Mutating an antibody Fv against an ArsR family regulator

The target was an ArsR family transcriptional regulator from Thermoprotei.

Target sequence: MVLKISKSNILKIILDELEEAGGAMRDKDLFEILRRDIPDLSMKEFIRYLLILEFNGCIDVSTIGENLRAVNLIKKCQEKEESSSEEES

Starting Fv, with heavy (HC) and light (LC) chains each numbered sequentially: VH: EVQLQQSGAELVRAGSSVKMSCKASGYTFTSHYINWVKQRPGQGLEWIGYIYPGSGYIKYNEKFKGKTTLTVDKSSSTAYMQLRSLTSEDSAVYFCARGLSPVLKNVFLYWGQGTTLTVSS VL: DISMTQGTSSLSARLGDRVTISCRASQDIDNYVNWYQQKPDGTVSLLIYYNKNLASGVPSRFSGSGSGTDYSLTISTLEQEDIATYFCQQDYSYPLTFGGGTKLEIK

Backbone model:
């Protein structure tokens, strides 16, 4: 039985991967990175995680060509998340 | 204006090493990937790998991993490729290329003029 | 590795002709194909990325088409400056791979 990675851990992985890539990457590239840790991740679930992050102002998904998208990091969300974690511990 | 200016043609003996350069201008060097591509007559184009000057991160085509070393000098906005243990198979034109954007790092918008390497026995 | 096959290595056409250059991938690459032009002097430039996106400054007579494993570059009206070798490249998975090239000549 494989332990499920929590929703908040997945969201943090996405933000960390974006930062390591210089603040942006193709949606395809990000999806493939996440599938290394979550082999059964569906595109539907991946899109849902992106929508959550976008709704919270953490990322922006932009069109960079016909049917080609980039996921862009908004740094304020990462600073806020780190601060909250430290206070709770 | 974005430009990639490559070093001049090289004639070297088999068994030796060579280091060629790709000087970038017209953009923020640390924010874009530099790719390297080999072109031999009859073999077409082969992707060697890329380097991200901002972090020094490198991805190699496994075919070239033992053959090549990619480096950068941020202060001179120059990328380098070293080839070692040269054989006649290494005789080719070598290009550096920059991606269209940091996101589209594998779409080669800007190309250097190429460096011709000739390996003599 | 994904191999990219350009079945025609050399093609002759007349000025004003419609020219189509084919490229086949060894597996479905989901439109992750880029097209490059190499002039006789060795200069390489990007024409098309992600199958259908025209690079900035590239004339509209160039277009990409296809899906799955089969892709094409079309020049609607061949001009003298289009004498070159054309390469497809997949950007679906590593290592990145190129087709063998199609040399286009004017009759």
């Amino acid at each position: 039985m494989v332990l499920k990675i929590s929703k908040s851990n997945i969201l943090k992985i996405i933000l960390d991967e974006l930062e390591e890539a210089g603040g942006a990457m193709r949606d395809k590239d990000l999806f493939e990175i996440l599938r290394r840790d979550i082999p059964d991740l569906s595109m539907k679930e991946f899109i849902r995680y992106l929508l959550i992050l976008e709704f919270n102002g953490c990322i922006d998904v932009s069109t960079i060509g016909e049917n080609l998208r980039a996921v862009n990091l908004i740094k304020k969300c990462q600073e806020k998340e780190e601060s909250s974690s430290e206070e709770e511990s | 204006e974005v430009q990639l200016q490559q070093s001049g043609a090289e004639l070297v003996r088999a068994g030796s090493s060579v280091k060629m350069s790709c000087k970038a201008s017209g953009y923020t060097f640390t924010s874009h990937y530099i790719n390297w591509v080999k072109q031999r007559p009859g073999q077409g184009l082969e992707w060697i790998g890329y380097i991200y000057p901002g972090s020094g991160y490198i991805k190699y085509n496994e075919k070239f991993k033992g053959k090549t070393t990619l480096t950068v000098d941020k202060s001179s906005s120059t990328a380098y490729m070293q080839l070692r243990s040269l054989t006649s198979e290494d005789s080719a034109v070598y290009f550096c290329a920059r991606g269209l954007s940091p996101v589209l790092k594998n779409v080669f918008l800007y190309w250097g003029q190429g460096t011709t390497l000739t390996v003599s026995s | 590795d994904i191999s990219m096959t350009q079945g025609t290595s050399s093609l002759s056409a007349r000025l004003g002709d419609r020219v189509t250059i084919s490229c086949r991938a060894s597996q479905d690459i989901d439109n992750y194909v880029n097209w490059y032009q190499q002039k006789p002097d060795g200069t390489v430039s990007l024409l098309i990325y992600y199958n259908k996106n025209l690079a900035s400054g590239v004339p509209s007579r160039f277009s990409g088409s296809g899906s799955g494993t089969d892709y094409s570059l079309t020049i609607s009206t061949l001009e003298q400056e289009d004498i070159a070798t054309y390469f497809c490249q997949q950007d679906y998975s590593y290592p990145l791979t190129f087709g063998g090239g199609t040399k286009l000549e004017i009759k």

Nothing was tested at the bench, so all structures and binding effects are computed predictions.

When HC Tyr57Arg, HC Pro102Gln and LC Asp30Gln were introduced into the starting sequence, predicted binding improved. Neither original HC residue had held a steady contact. HC Arg57 in CDR-H2 now formed a salt bridge with target Glu17, and HC Gln102 in CDR-H3 hydrogen-bonded to the backbone of target Ala21 and Ala24, which proline, lacking a donor, cannot do. LC Gln30 in CDR-L1 stayed unengaged. All three were kept in the parent sequence.

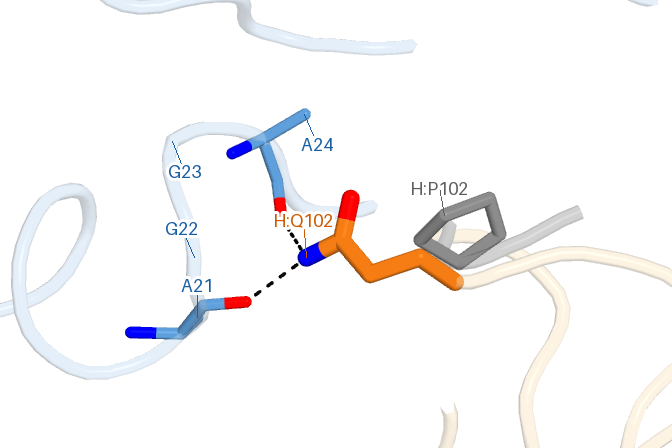
HC Pro102Gln beside target Ala21 to Ala24, with the old side chain gray, the new one orange and target residues blue. Here and below, any dashes link polar atoms that lie close in one sampled model; the text counts only contacts that most of the models share.

For the HC Tyr33Gln, HC Tyr52Phe and LC Tyr50Ser mutant, binding was expected to be weaker than the parent sequence's. HC Phe52 still lay against target Ala21 and Gly22, but HC Gln33 lost a faint touch on Ala21, and LC Ser50 in CDR-L2 dropped the hydrogen bond to target Arg26, perhaps being too short.

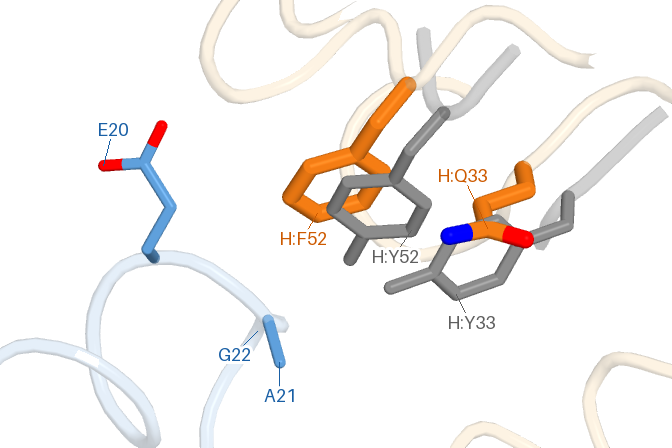
HC Tyr52Phe and Tyr33Gln near target Glu20, Ala21 and Gly22.

Our model suggested that HC Tyr33Gln, HC Lys105Pro and LC Tyr32Phe together hindered recognition of the target. LC Phe32 in CDR-L1 extended its packing from target Lys28 to Arg26 and Leu68. However, CDR-H3 lost both the HC Lys105 salt bridge to target Asp29 and the backbone hydrogen bonds made by HC Gln102.

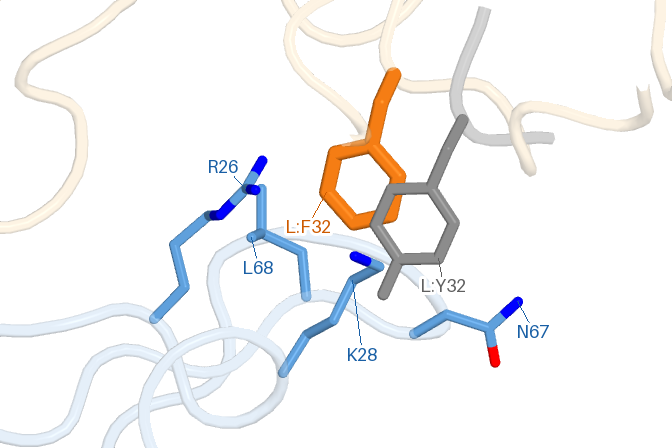
LC Tyr32Phe with target Arg26, Lys28, Asn67 and Leu68.

With HC Tyr33Phe, HC Ser101Asn and LC Tyr32Phe in the parent sequence, modelled binding improved. HC Phe33 in CDR-H1 settled against target Ala21, which tyrosine had only grazed, and LC Phe32 added target Leu68 to its Lys28 contact. Removing the hydroxyls may have suited these nonpolar surfaces. HC position 101 made no steady contact either way. This mutant became the parent sequence.

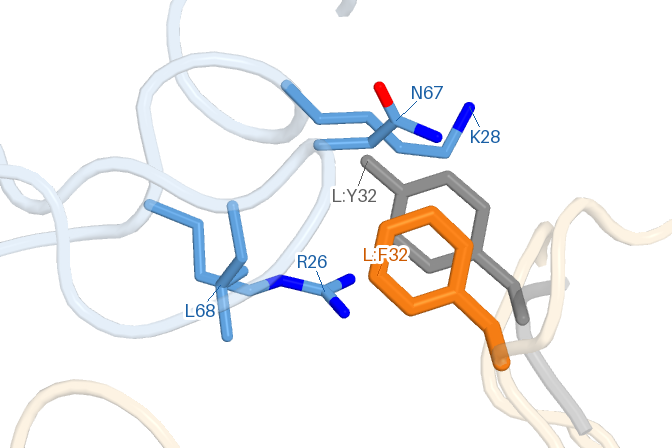
LC Tyr32Phe among target Arg26, Lys28, Asn67 and Leu68.

We expected the HC Tyr52Leu, HC Arg57His and LC Tyr50Phe mutant to bind more weakly than the parent sequence. HC His57, shorter and mostly uncharged, lost the salt bridge to target Glu17. HC Leu52 kept target Ala21 but not Gly22, and LC Phe50 gained target Gly65 but had no hydroxyl for Arg26.

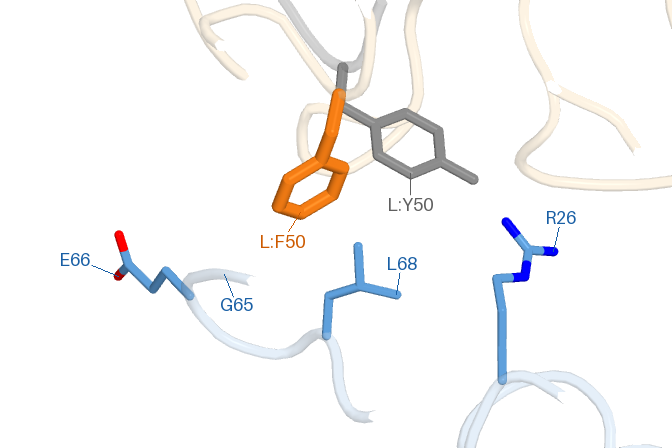
LC Tyr50Phe with target Arg26, Gly65, Glu66 and Leu68.

The model suggested that HC Phe33Met, HC Ser55Lys and LC Phe32Trp impaired recognition. HC Lys55 in CDR-H2 traded serine's hydrogen bond to the target Glu20 backbone for a salt bridge with Glu19, and LC Trp32 added target Arg26. These gains apparently did not offset the losses, which included the contacts of HC positions 33 and 102 with target Ala21.

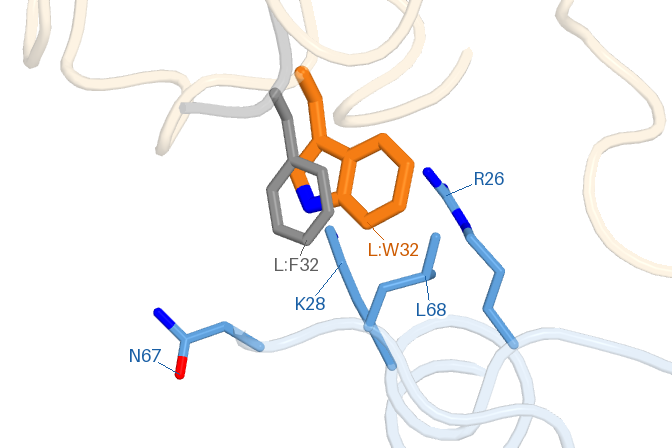
LC Phe32Trp with target Arg26, Lys28, Asn67 and Leu68.

When HC Ser55Arg, HC Gln102His and LC Phe32Glu were introduced, predicted binding declined sharply. HC Arg55 paired with target Glu17, LC Glu32 paired with target Arg26 and Lys28, and HC His102 retained a hydrogen bond to target Ala21. But the pose shifted, pulling HC Phe33 and Tyr52 off Ala21, and LC position 32 lost target Leu68. Charge pairing seemed a poor substitute for aromatic packing.

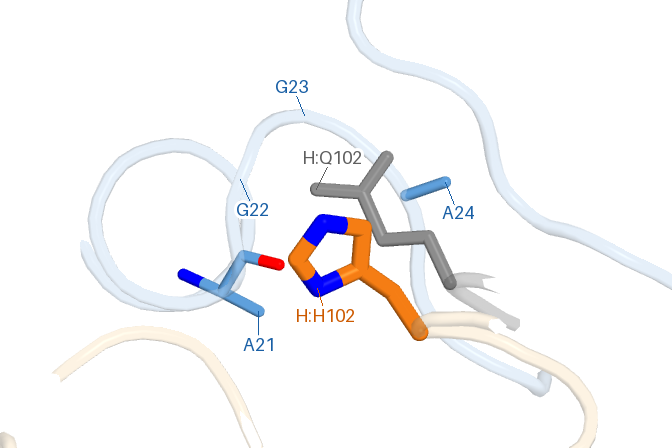
HC Gln102His beside target Ala21 to Ala24.

For the HC Leu104Pro, LC Asp91Gly and LC Tyr94Leu mutant, expected binding was far weaker, and the Fv could not be placed reliably. In the parent sequence, HC Leu104 in CDR-H3 had rested against target Arg26, while LC Asp91 in CDR-L3 held it by a salt bridge and a backbone hydrogen bond. Disturbing both was a plausible cause, since LC Tyr94 had only brushed target Asp29.

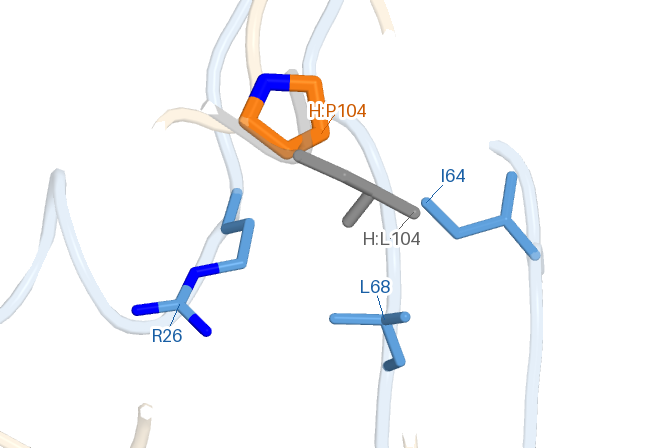
HC Leu104Pro, overlaid on the parent sequence's pose, with target Arg26, Ile64 and Leu68.

Our model suggested that HC Ser55Lys, HC Arg57Tyr and HC Leu104Val severely hindered recognition, again leaving the pose uncertain. The mutations removed the serine that bonded to target Glu20 and the arginine that paired with Glu17, and shortened the side chain against target Arg26. Their separate effects could not be resolved.

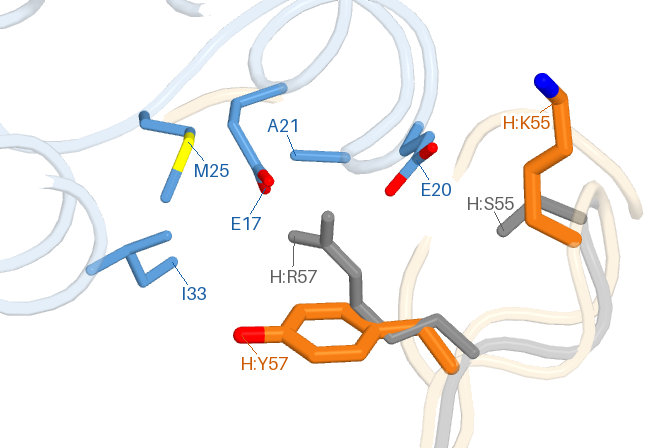
HC Arg57Tyr and Ser55Lys with target Glu17, Glu20, Ala21, Met25 and Ile33.

Once HC Gln102Pro, HC Lys105Pro and LC Phe32Tyr were introduced, computed binding fell steeply. HC Pro102 gave up the hydrogen bonds to the target Ala21 and Gly22 backbone, and HC Pro105 lost target Asp29. LC Tyr32 kept the existing packing and added target Arg26, so the CDR-H3 prolines seemed the likelier cause.

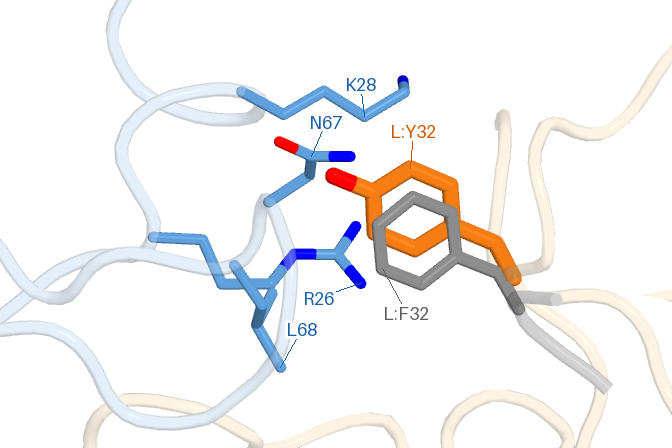
LC Phe32Tyr with target Arg26, Lys28, Asn67 and Leu68.

For the HC Arg57Tyr, HC Val103Trp and LC Tyr50Trp mutant, we expected much weaker binding. HC Val103 in CDR-H3 had nestled against target strand residues Ala24, Met25, Arg26 and Ala70, where tryptophan was probably too bulky. The Fv took a different pose, with HC Trp103 reaching target Glu17, Glu20 and Ala21, HC Tyr57 moving to target Glu32 and Arg35, and LC Trp50 lying against target Arg26.

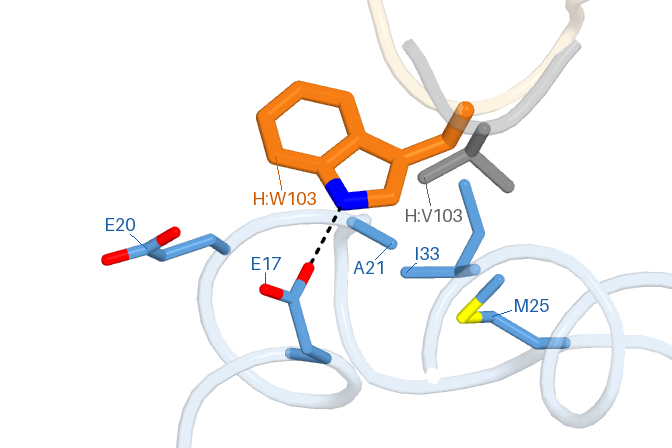
HC Val103Trp with target Glu17, Glu20, Ala21, Met25 and Ile33, the parent Fv overlaid on the mutant's pose.

The model indicated that LC Asn31Gly, LC Asp91Glu and LC Tyr92Leu greatly hindered recognition, and it found no dependable placement. LC Asn31 had only skimmed target Glu66, whereas LC Asp91 and Tyr92 had gripped target Arg26 and Lys28. Glutamate preserved the charge, so side-chain length or the lost ring may have mattered.

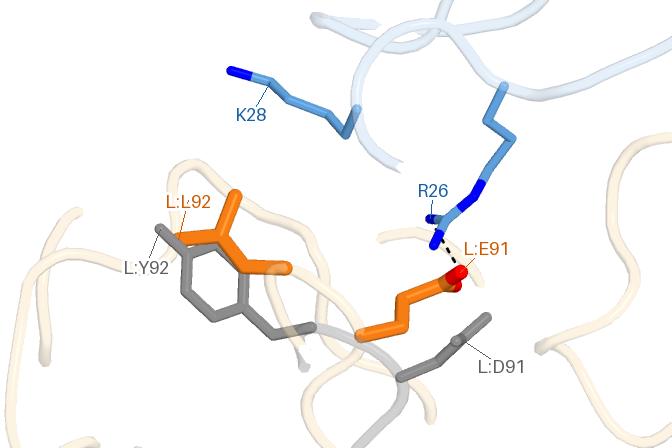
LC Asp91Glu and Tyr92Leu with target Arg26 and Lys28.

When HC Lys105Pro, LC Lys52Ser and LC Leu96Val were introduced, predicted binding improved. None of the new residues held a steady contact, and the salt bridge to target Asp29 was gone. Elsewhere, HC Arg57 gained target Ala21, LC Gln30 reached target Asn67, and HC Gln102 lost its backbone hydrogen bonds but settled against target Ala24. The contacts did not clearly explain the gain, though they showed that the Asp29 bridge was dispensable. These mutations joined the parent sequence.

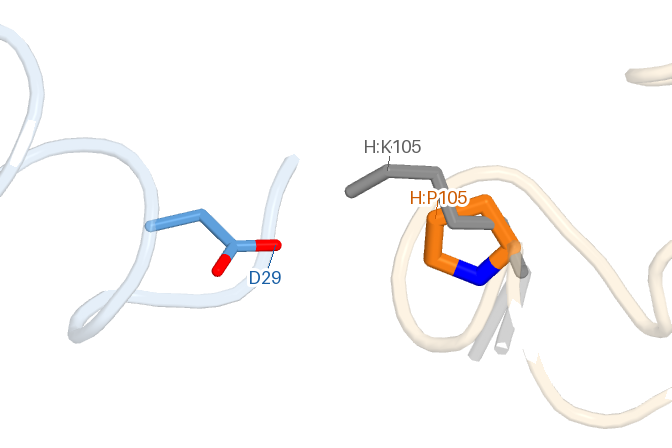
HC Lys105Pro near target Asp29.

For the HC His32Phe, HC Phe33Gln and HC Asn106Ser mutant, expected binding was on par with the parent sequence's. HC Gln33 lost target Ala21, while the other two positions were unengaged before and after. The parent sequence was retained.

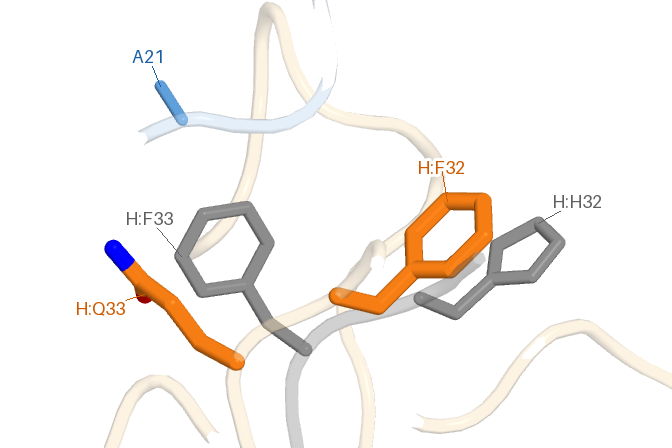
HC Phe33Gln and His32Phe near target Ala21.

Our model suggested that HC Phe33Gln, HC Ile58Thr and LC Ala55Gln left recognition essentially unchanged. HC position 33 again lost target Ala21, and the other two made no steady contact in either form. The HC Phe33 ring therefore appeared optional in this background. None was adopted.

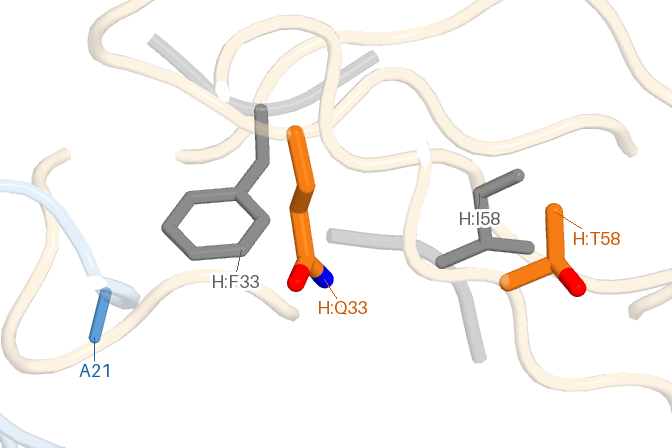
HC Phe33Gln and Ile58Thr near target Ala21.

With LC Tyr50Ser, LC Asp91Tyr and LC Tyr92Glu introduced, modelled binding dropped sharply. Both CDR-L3 positions kept their backbone hydrogen bonds to target Arg26, and LC Glu92 added a salt bridge to target Lys28. LC Ser50, however, lost tyrosine's contacts with target Gly65, Asn67 and Leu68, a loss the new charge pair apparently could not repay.

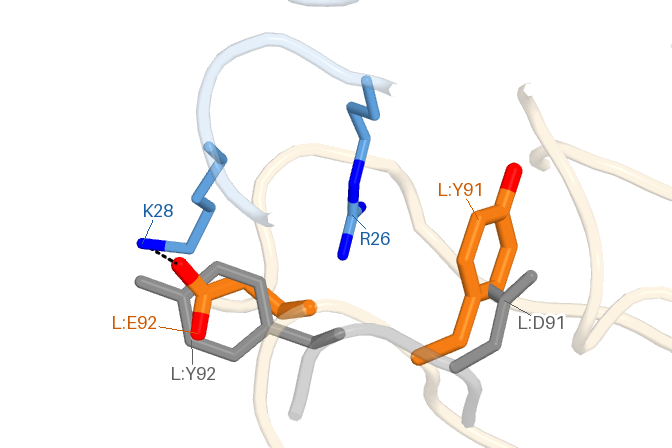
LC Tyr92Glu and Asp91Tyr with target Arg26 and Lys28.

We expected far weaker binding from the HC Phe33Tyr, HC Tyr52Gly and LC Tyr92Lys mutant. HC positions 33 and 52 both left target Ala21, and HC Arg57 moved close to target Arg36, a like charge. LC Lys92 no longer lay against target Lys28, possibly through repulsion, although it made a backbone hydrogen bond there.

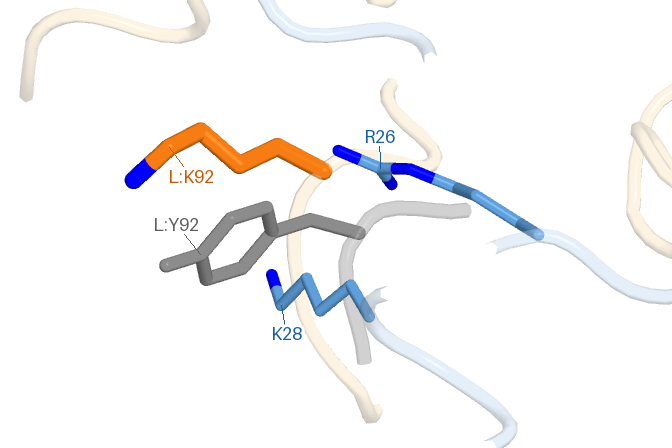
LC Tyr92Lys with target Arg26 and Lys28.

The model suggested that HC Ser55Ala, LC Phe32Leu and LC Tyr92Phe hindered recognition. HC Ala55 had no hydroxyl to bond to the target Glu20 backbone. LC Leu32 kept target Leu68 but exchanged Arg26 and Asn67 for Lys28, and the backbone hydrogen bond of LC position 92 also moved from Arg26 to Lys28.

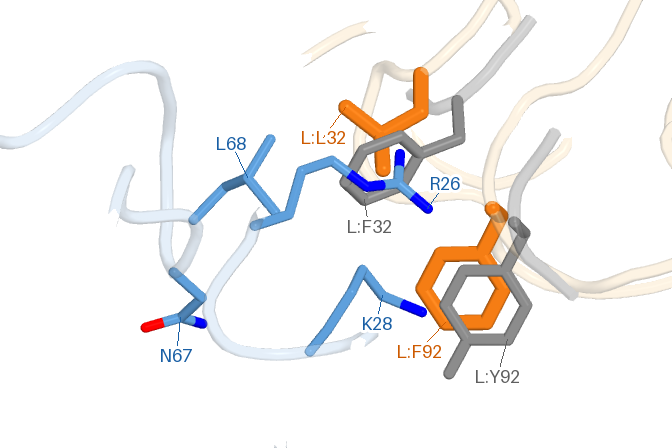
LC Phe32Leu and Tyr92Phe with target Arg26, Lys28, Asn67 and Leu68.

The best design carried HC Tyr33Phe, Tyr57Arg, Ser101Asn, Pro102Gln and Lys105Pro, with LC Asp30Gln, Tyr32Phe, Lys52Ser and Leu96Val. It was predicted to bind far better than the starting Fv, through a confidently modelled interface.

Final sequence: VH: EVQLQQSGAELVRAGSSVKMSCKASGYTFTSHFINWVKQRPGQGLEWIGYIYPGSGRIKYNEKFKGKTTLTVDKSSSTAYMQLRSLTSEDSAVYFCARGLNQVLPNVFLYWGQGTTLTVSS VL: DISMTQGTSSLSARLGDRVTISCRASQDIQNFVNWYQQKPDGTVSLLIYYNSNLASGVPSRFSGSGSGTDYSLTISTLEQEDIATYFCQQDYSYPVTFGGGTKLEIK

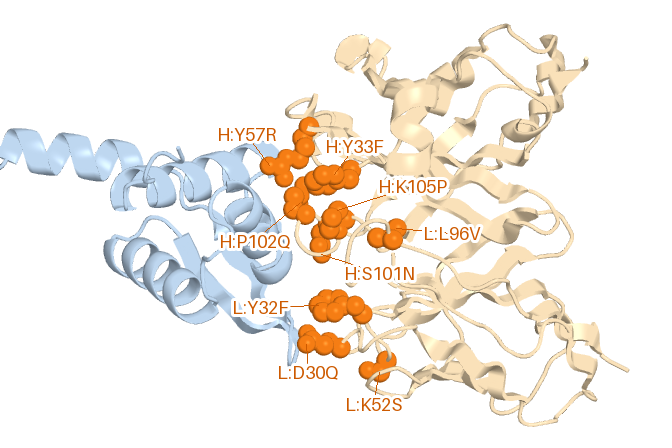
The final complex, with the target pale blue, the Fv pale orange and side chains that differ from the start as orange spheres.

Because mutations came in groups, single-position preferences remained inferences. Along the target's acidic helix and adjoining loop, the predictions favored a long cation, HC Arg57, for Glu17, a small hydrogen-bond donor, HC Ser55, for the Glu20 backbone, and an aromatic, HC Tyr52, over Ala21 and Gly22. In CDR-H3 they favored Gln102 against target Gly22 and Ala24, compact Val103 against target Arg26 and Ala70, and aliphatic Leu104 against target Leu68.

On the LC side, they favored rings at Phe32 and Tyr50 around target Asn67 and Leu68, with Asp91 and Tyr92 hydrogen-bonding through the backbone to target Arg26 and Tyr92 covering target Lys28. HC position 33 tolerated glutamine, and target Asp29 needed no partner. The predictions disfavored bulk at HC 103, shrinking HC 52 or LC 50, replacing HC Arg57, HC Leu104 or the LC Asp91 and Tyr92 pair, and giving up aromatic packing for extra salt bridges.